# Shaping a minibinder against SdhE

The starting design is a helical minibinder of 78 residues, and modelling finds no reliable way to seat it on its target, the FAD assembly factor SdhE from Alphaproteobacteria.

Target sequence: MVRDHGVAQALTPLYIRPHMTIDHDSRLRRLRFRAWHRGFREADLILGPFADTHGPNLTPEQFDTLETLLEQSDREIYAWIVGQEPTPAKFETDVMAMIRTFRFQAHASRPAGDGA

Starting binder sequence: SEEERKIRKILRKAAEHFLKIFDEYDIEESEEYAEAIEELSFRSFRKELKKVAKEIGIDVDDDEVYEIKERLIELFRQ

Predicted structure:
Amino acid sequence: MVRDHGVAQALTPLYIRPHMTIDHDSRLRRLRFRAWHRGFREADLILGPFADTHGPNLTPEQFDTLETLLEQSDREIYAWIVGQEPTPAKFETDVMAMIRTFRFQAHASRPAGDGA
Amino acid sequence: SEEERKIRKILRKAAEHFLKIFDEYDIEESEEYAEAIEELSFRSFRKELKKVAKEIGIDVDDDEVYEIKERLIELFRQ
């Protein structure tokens, strides 16, 4: 049971008592929105699907890391992912490794679009 | 003024634009709307806003983009 159902519960306005599932779901929805709406196609096509696929299963620390990464410029994030520029120590994390692996697997399992 | 009318027109269209996107992500509460806009980088917000501006034939500079972002956040918090 997630709540005591007293009168106080019925009178709580916009201050939602933290329910681990509700707060996490809201953060995940907004994170997915940010990951897909960067406006740089190459980054969108990596970060959007990554957030959809792995976002629900990240640990709280990994989630925070991904949120912080998404605050950086699209060009820098892409350059770090593909190895065009050195990744700052702050972002050389298991999340970055997961993103790189995700990108590799997507390319390896699906040939270029004209391959039909 | 004409500048204020311009800004209000873009603001209204921007709100409509983002509400359609938020619906696609099941972002349904006004607190979530404001948070989602606030969490966008300036570059990401500018790109979305320029789509709106182009649709209605209006050009916006970076100072106007900043103003519209702040006003949109305030609108969604009310």

All structures and binding outcomes here are computational estimates, and none has been measured. Each step makes one substitution in the binder and is compared with the baseline, the best design so far.

## The binder's loops and the start of helix 3

Step 1. Binder Ser44, in helix 3, has no dependable contacts while the pose is unsettled. What does Ser44Gly do?

Result: The variant is predicted to bind far more tightly and becomes the baseline. Gly44 forms a backbone-to-backbone hydrogen bond with target Arg38. Removing the side chain probably lets the two main chains approach closely enough to pair.

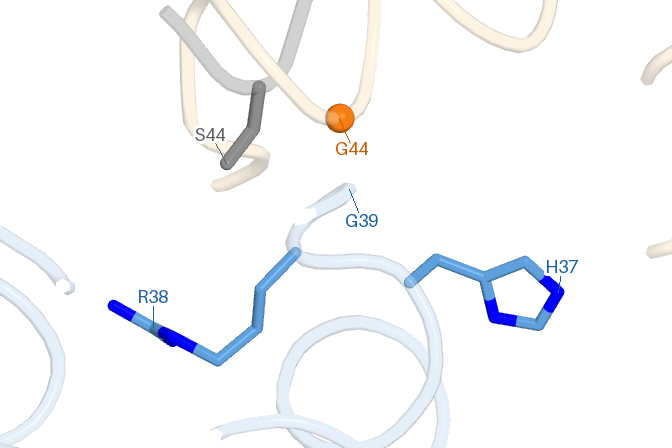
Ser44Gly beside target His37, Arg38 and Gly39, with the old side chain in gray, the new residue in orange and target residues in blue. Throughout, dashed lines are the polar contacts of just the one model drawn; the discussion ignores those that don't recur across predictions.

Step 2. Binder Ser41, in the loop before helix 3, hydrogen-bonds to the backbone of target Arg38. How does Ser41Trp fare?

Result: A much weaker binder is expected, so serine stays. The complex no longer has a reliable arrangement, perhaps because the bulky indole cannot fit where a small polar group meets the target's loop.

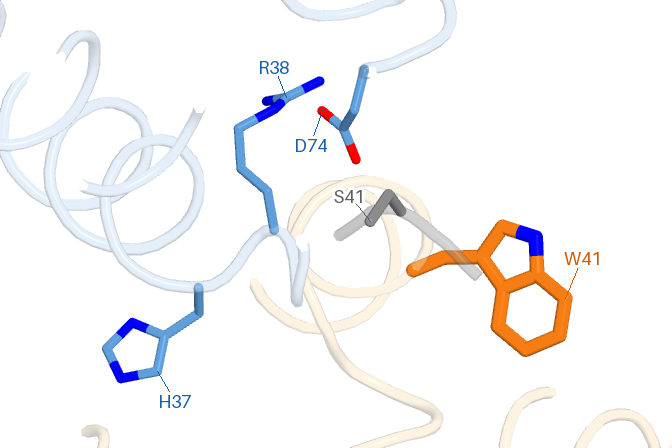
Ser41Trp laid onto the baseline pose, with target His37, Arg38 and Asp74.

Step 3. What if the same serine, bonded to the target's Arg38 backbone, is changed by Ser41Asp?

Result: This is predicted to weaken binding greatly and is dropped. The binder's placement becomes uncertain. A carboxylate cannot donate a hydrogen bond as serine can, and it may be repelled by nearby target Asp74.

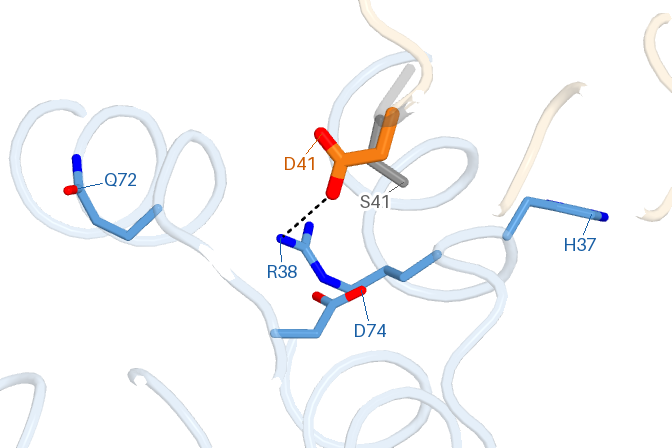
Ser41Asp with target His37, Arg38, Gln72 and Asp74.

Step 4. In the loop after helix 1, binder Asp26 hydrogen-bonds through its backbone to target Arg29. What follows from Asp26Gly?

Result: The variant underperforms badly in silico, and aspartate remains. Gly26 keeps the backbone bond, so the contacts do not explain the loss. One possibility is that the aspartate side chain helps hold the loop in shape.

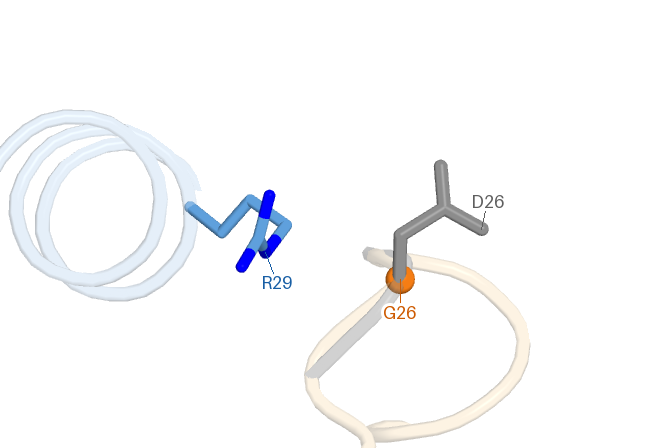
Asp26Gly near target Arg29, with the baseline binder laid onto the new pose.

Step 5. Binder Ser41 still has its hydrogen bond to the backbone of target Arg38. What is the effect of Ser41Asn?

Result: It is predicted to strengthen binding and joins Gly44 in the baseline. Asn41 hydrogen-bonds to target Asp74. Its neutral amide can donate to that carboxylate, which may explain why it suits a site that disfavors both the similarly sized aspartate and the much larger tryptophan.

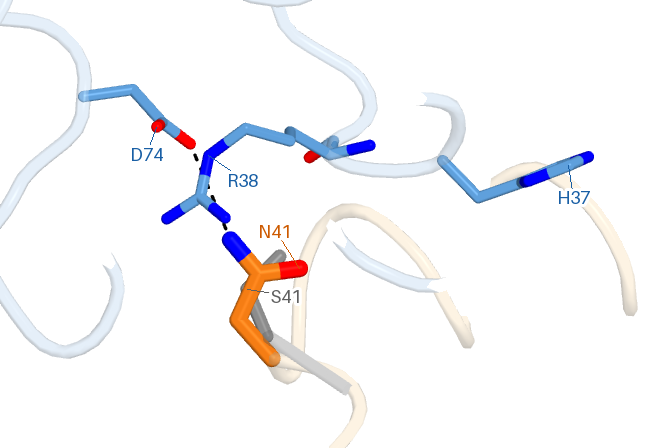
Ser41Asn with target His37, Arg38 and Asp74.

Step 6. Back at binder Asp26, whose backbone bonds to target Arg29, how does Asp26Ala compare?

Result: The design is predicted to bind far more weakly and is set aside. No dependable pose emerges. Since alanine and glycine both fare poorly, glycine's flexibility is unlikely to be the whole explanation. The carboxylate may steady the loop or complement the target's nearby arginines.

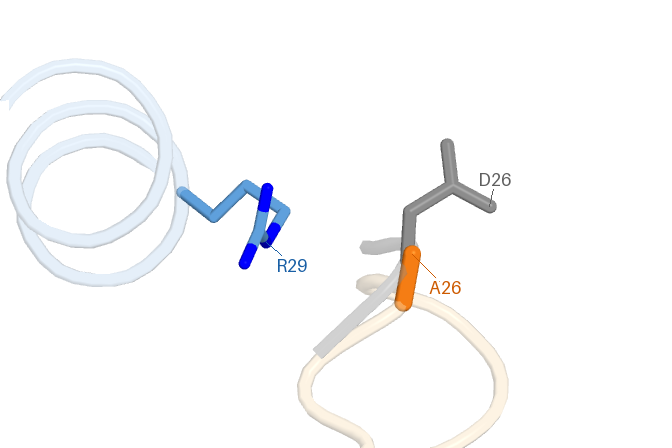
Asp26Ala beside target Arg29.

## The helical faces of the binder

Step 7. Binder Ile21, in helix 1, rests against target Phe33. What happens with Ile21Asn?

Result: The substitution is predicted to be very damaging and is not kept. The model cannot place the binder with confidence. A polar amide is probably a poor replacement for a branched hydrocarbon against an aromatic ring.

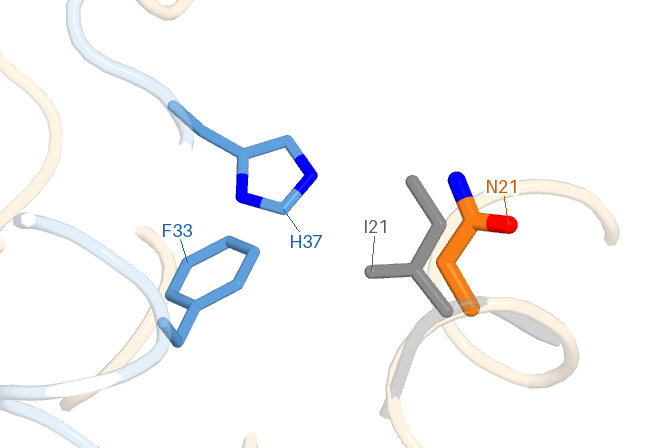
Ile21Asn laid onto the baseline pose, with target Phe33 and His37.

Step 8. Binder Glu48, in helix 3, lies against target His37. What does Glu48Gln change?

Result: A weaker binder is expected, and glutamate is retained. Gln48 only grazes the histidine. The two side chains are nearly the same size, which suggests that the negative charge helps maintain this contact.

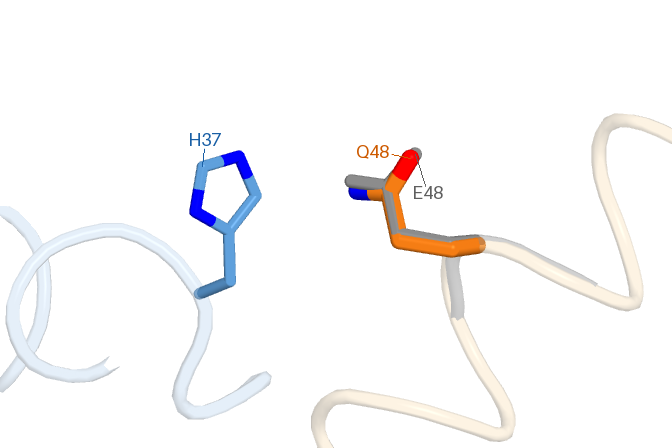
Glu48Gln near target His37, with the baseline binder laid onto the new pose.

Step 9. In helix 2, binder Glu39 forms salt bridges with target Arg30 and Arg34 and lies alongside the latter. How does Glu39Trp perform?

Result: It underperforms by a wide margin in silico, leaving the baseline unchanged. The binding mode is no longer well defined. Tryptophan can stack against arginine, but here that apparently cannot replace charge pairing.

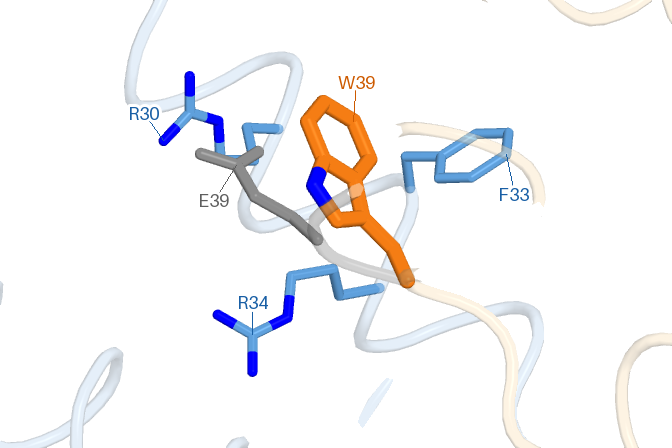
Glu39Trp with target Arg30, Phe33 and Arg34.

Step 10. Binder Glu32, also in helix 2, touches and hydrogen-bonds to target Ser26 and forms a salt bridge with target Arg29. What comes of Glu32Lys?

Result: Binding is predicted to be much weaker, so the substitution is discarded. The variant finds no convincing seat on the target. Reversing the charge likely turns attraction to the arginine into repulsion.

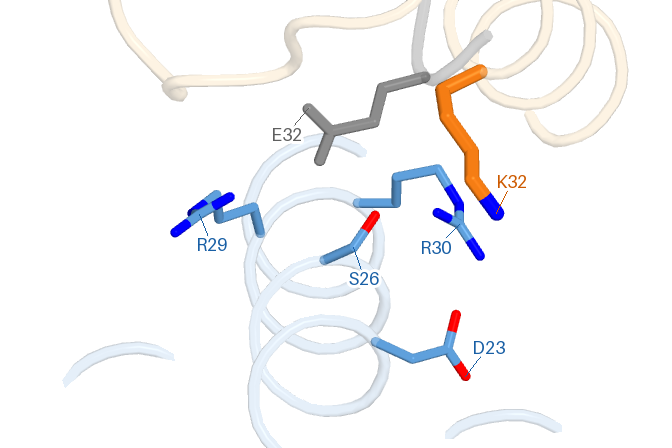
Glu32Lys with target Asp23, Ser26, Arg29 and Arg30.

Step 11. Binder Phe22, in helix 1, sits against target Phe33. What is expected of Phe22Ala?

Result: It is expected to be a far weaker binder, and phenylalanine stays. Ala22 makes no consistent target contact. Nearby, binder Ile27 loses its contact with target Arg30, while binder Glu32 gains one. Removing the ring probably leaves a hydrophobic gap and lets neighboring residues shift.

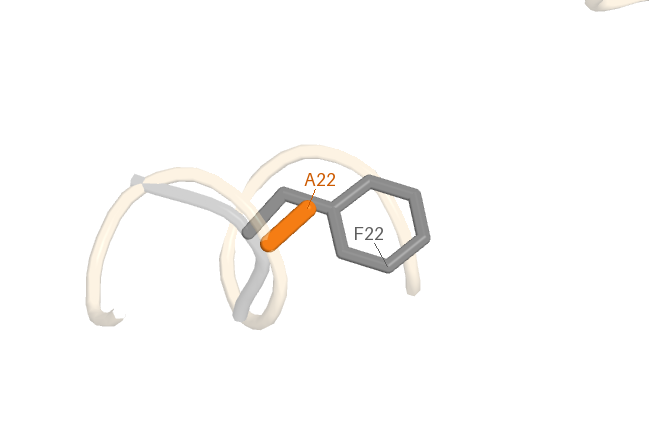
Phe22Ala with the baseline binder laid onto the new pose and no target residue near enough to draw.

Step 12. Binder Ala36, in helix 2, nestles against target Arg30 and Phe33. Where does Ala36Glu lead?

Result: The change is predicted to weaken binding sharply and is rejected. No trustworthy pose remains. Although arginines are close by, this spot seems too tight and too nonpolar for a longer, charged side chain.

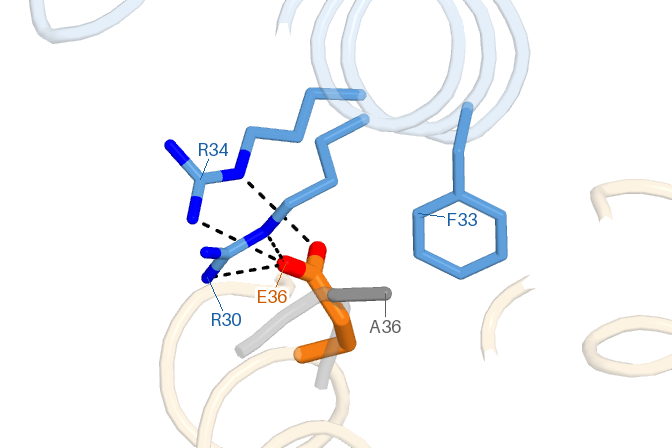
Ala36Glu with target Arg30, Phe33 and Arg34.

## Opposite target Arg38 and Arg30

Step 13. Binder Gly44 pairs its backbone with that of target Arg38. How does Gly44Leu fare?

Result: The variant is predicted to bind much more weakly, so glycine remains. Its position on the target is unresolved. Leucine's bulk probably holds the two backbones apart.

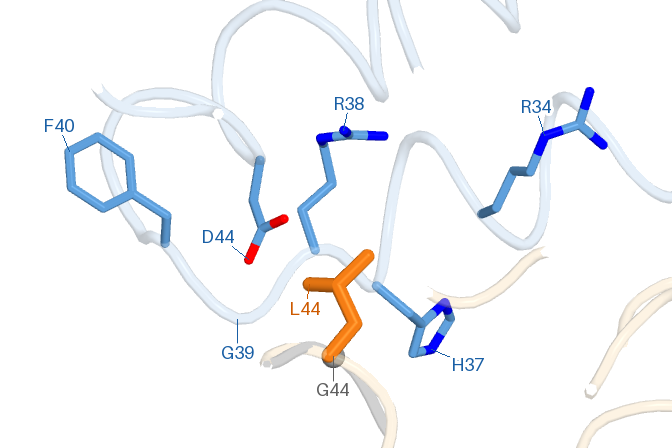
Gly44Leu laid onto the baseline pose, with target Arg34, His37, Arg38, Gly39, Phe40 and Asp44.

Step 14. Binder Glu35, in helix 2, lies against target Arg30 and forms a salt bridge with it. What does Glu35Leu do?

Result: It outperforms the baseline in silico and is carried forward. Leu35 gives up the salt bridge but stays against the arginine. Leucine may cover the hydrocarbon part of that side chain well and support the binder's helix, while binder Glu39 still supplies a partner for the charge.

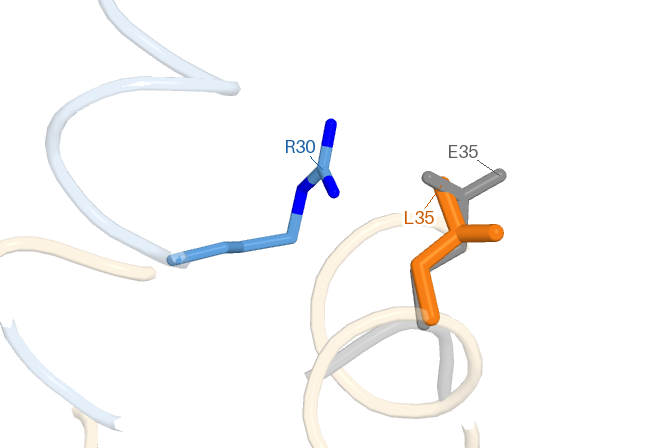
Glu35Leu beside target Arg30.

Step 15. In this baseline, binder Gly44 retains its backbone bond to target Arg38. What is the effect of Gly44Ala?

Result: It is predicted to be damaging and is not adopted. Ala44 touches target Arg38 without the backbone pairing. Binder Asn41 loses a hydrogen bond that it makes to the same arginine's backbone in the baseline, and binder Arg43 and Lys47 lose contact with target Gly39. Even a methyl group appears to push this region away.

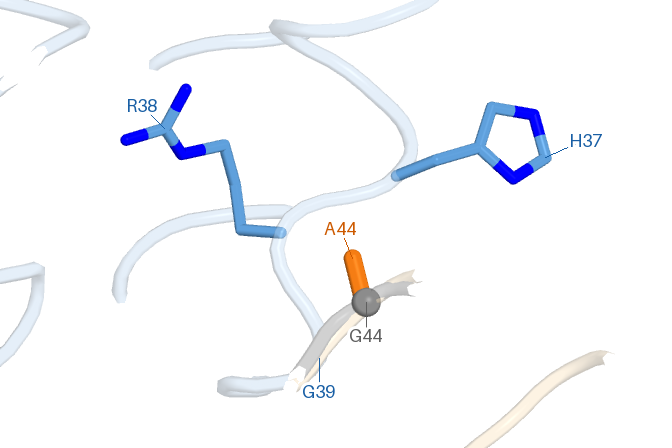
Gly44Ala near target His37, Arg38 and Gly39, with the baseline binder laid onto the new pose.

Step 16. With binder Gly44 again paired to the backbone of target Arg38, what follows from Gly44Gln?

Result: A far weaker binder is expected, and the baseline stands. Gln44 hydrogen-bonds to the backbones of target Arg34 and His37 and leans on target Arg38, while binder Lys47 gains a bond to the backbone of target Gly39. However, the main-chain pairing disappears, binder Leu40 leaves target Arg34 and His37, and binder Asn41 loses its bond to the target's Arg38 backbone. The new bonds apparently cannot make up for the disturbed fit.

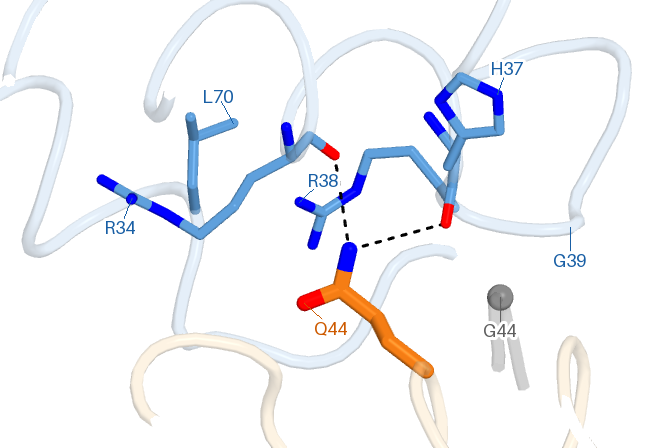
Gly44Gln with target Arg34, His37, Arg38, Gly39 and Leu70.

## The whole interface

The best design overall is Ser41Asn + Ser44Gly + Glu35Leu. It has a confidently modelled interface and is predicted to bind far more tightly than the starting design.

Final binder sequence: SEEERKIRKILRKAAEHFLKIFDEYDIEESEEYALAIEELNFRGFRKELKKVAKEIGIDVDDDEVYEIKERLIELFRQ

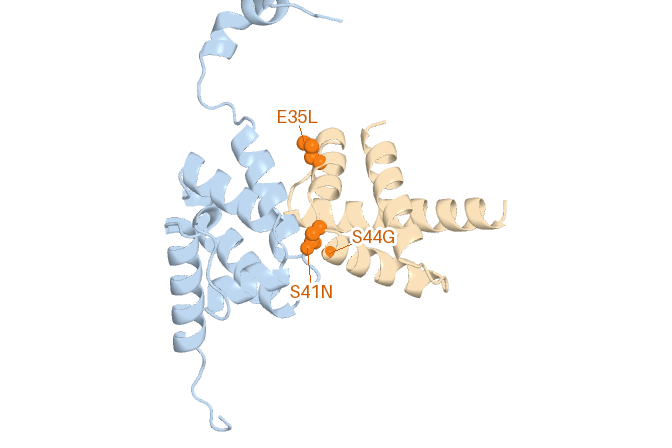
The final complex, with the target in pale blue, the binder in pale orange and side chains that differ from the start as orange spheres.

Against the target's helix, the predictions favor a hydrophobic patch with acidic neighbors. Binder Phe18, Ile21, Phe22, Tyr25, Ala36 and Leu40 surround target Phe33, with Tyr25 also reaching target Arg32, Trp36 and His37. Of those tested, binder positions 21 and 22 do best with sizeable nonpolar side chains and position 36 with a small one. Binder Glu32 pairs with target Arg29, and binder Glu39 with target Arg30 and Arg34. Acids are also preferred at binder positions 26 and 48, but leucine is favored at 35, so not every salt bridge is worth keeping.

Against the target's loop from His37 to Phe40, the predictions favor a close backbone approach. That means glycine at binder position 44, with binder Arg43 and Lys47 resting on target Gly39. Binder position 41 does best with a compact, neutral hydrogen-bond donor, asparagine, which reaches target Arg38 and Asp74.

The predictions argue against adding a side chain at binder position 44, placing bulk or negative charge at 41, shrinking or polarizing the patch around target Phe33, and giving up the acids at binder positions 26, 32, 39 and 48.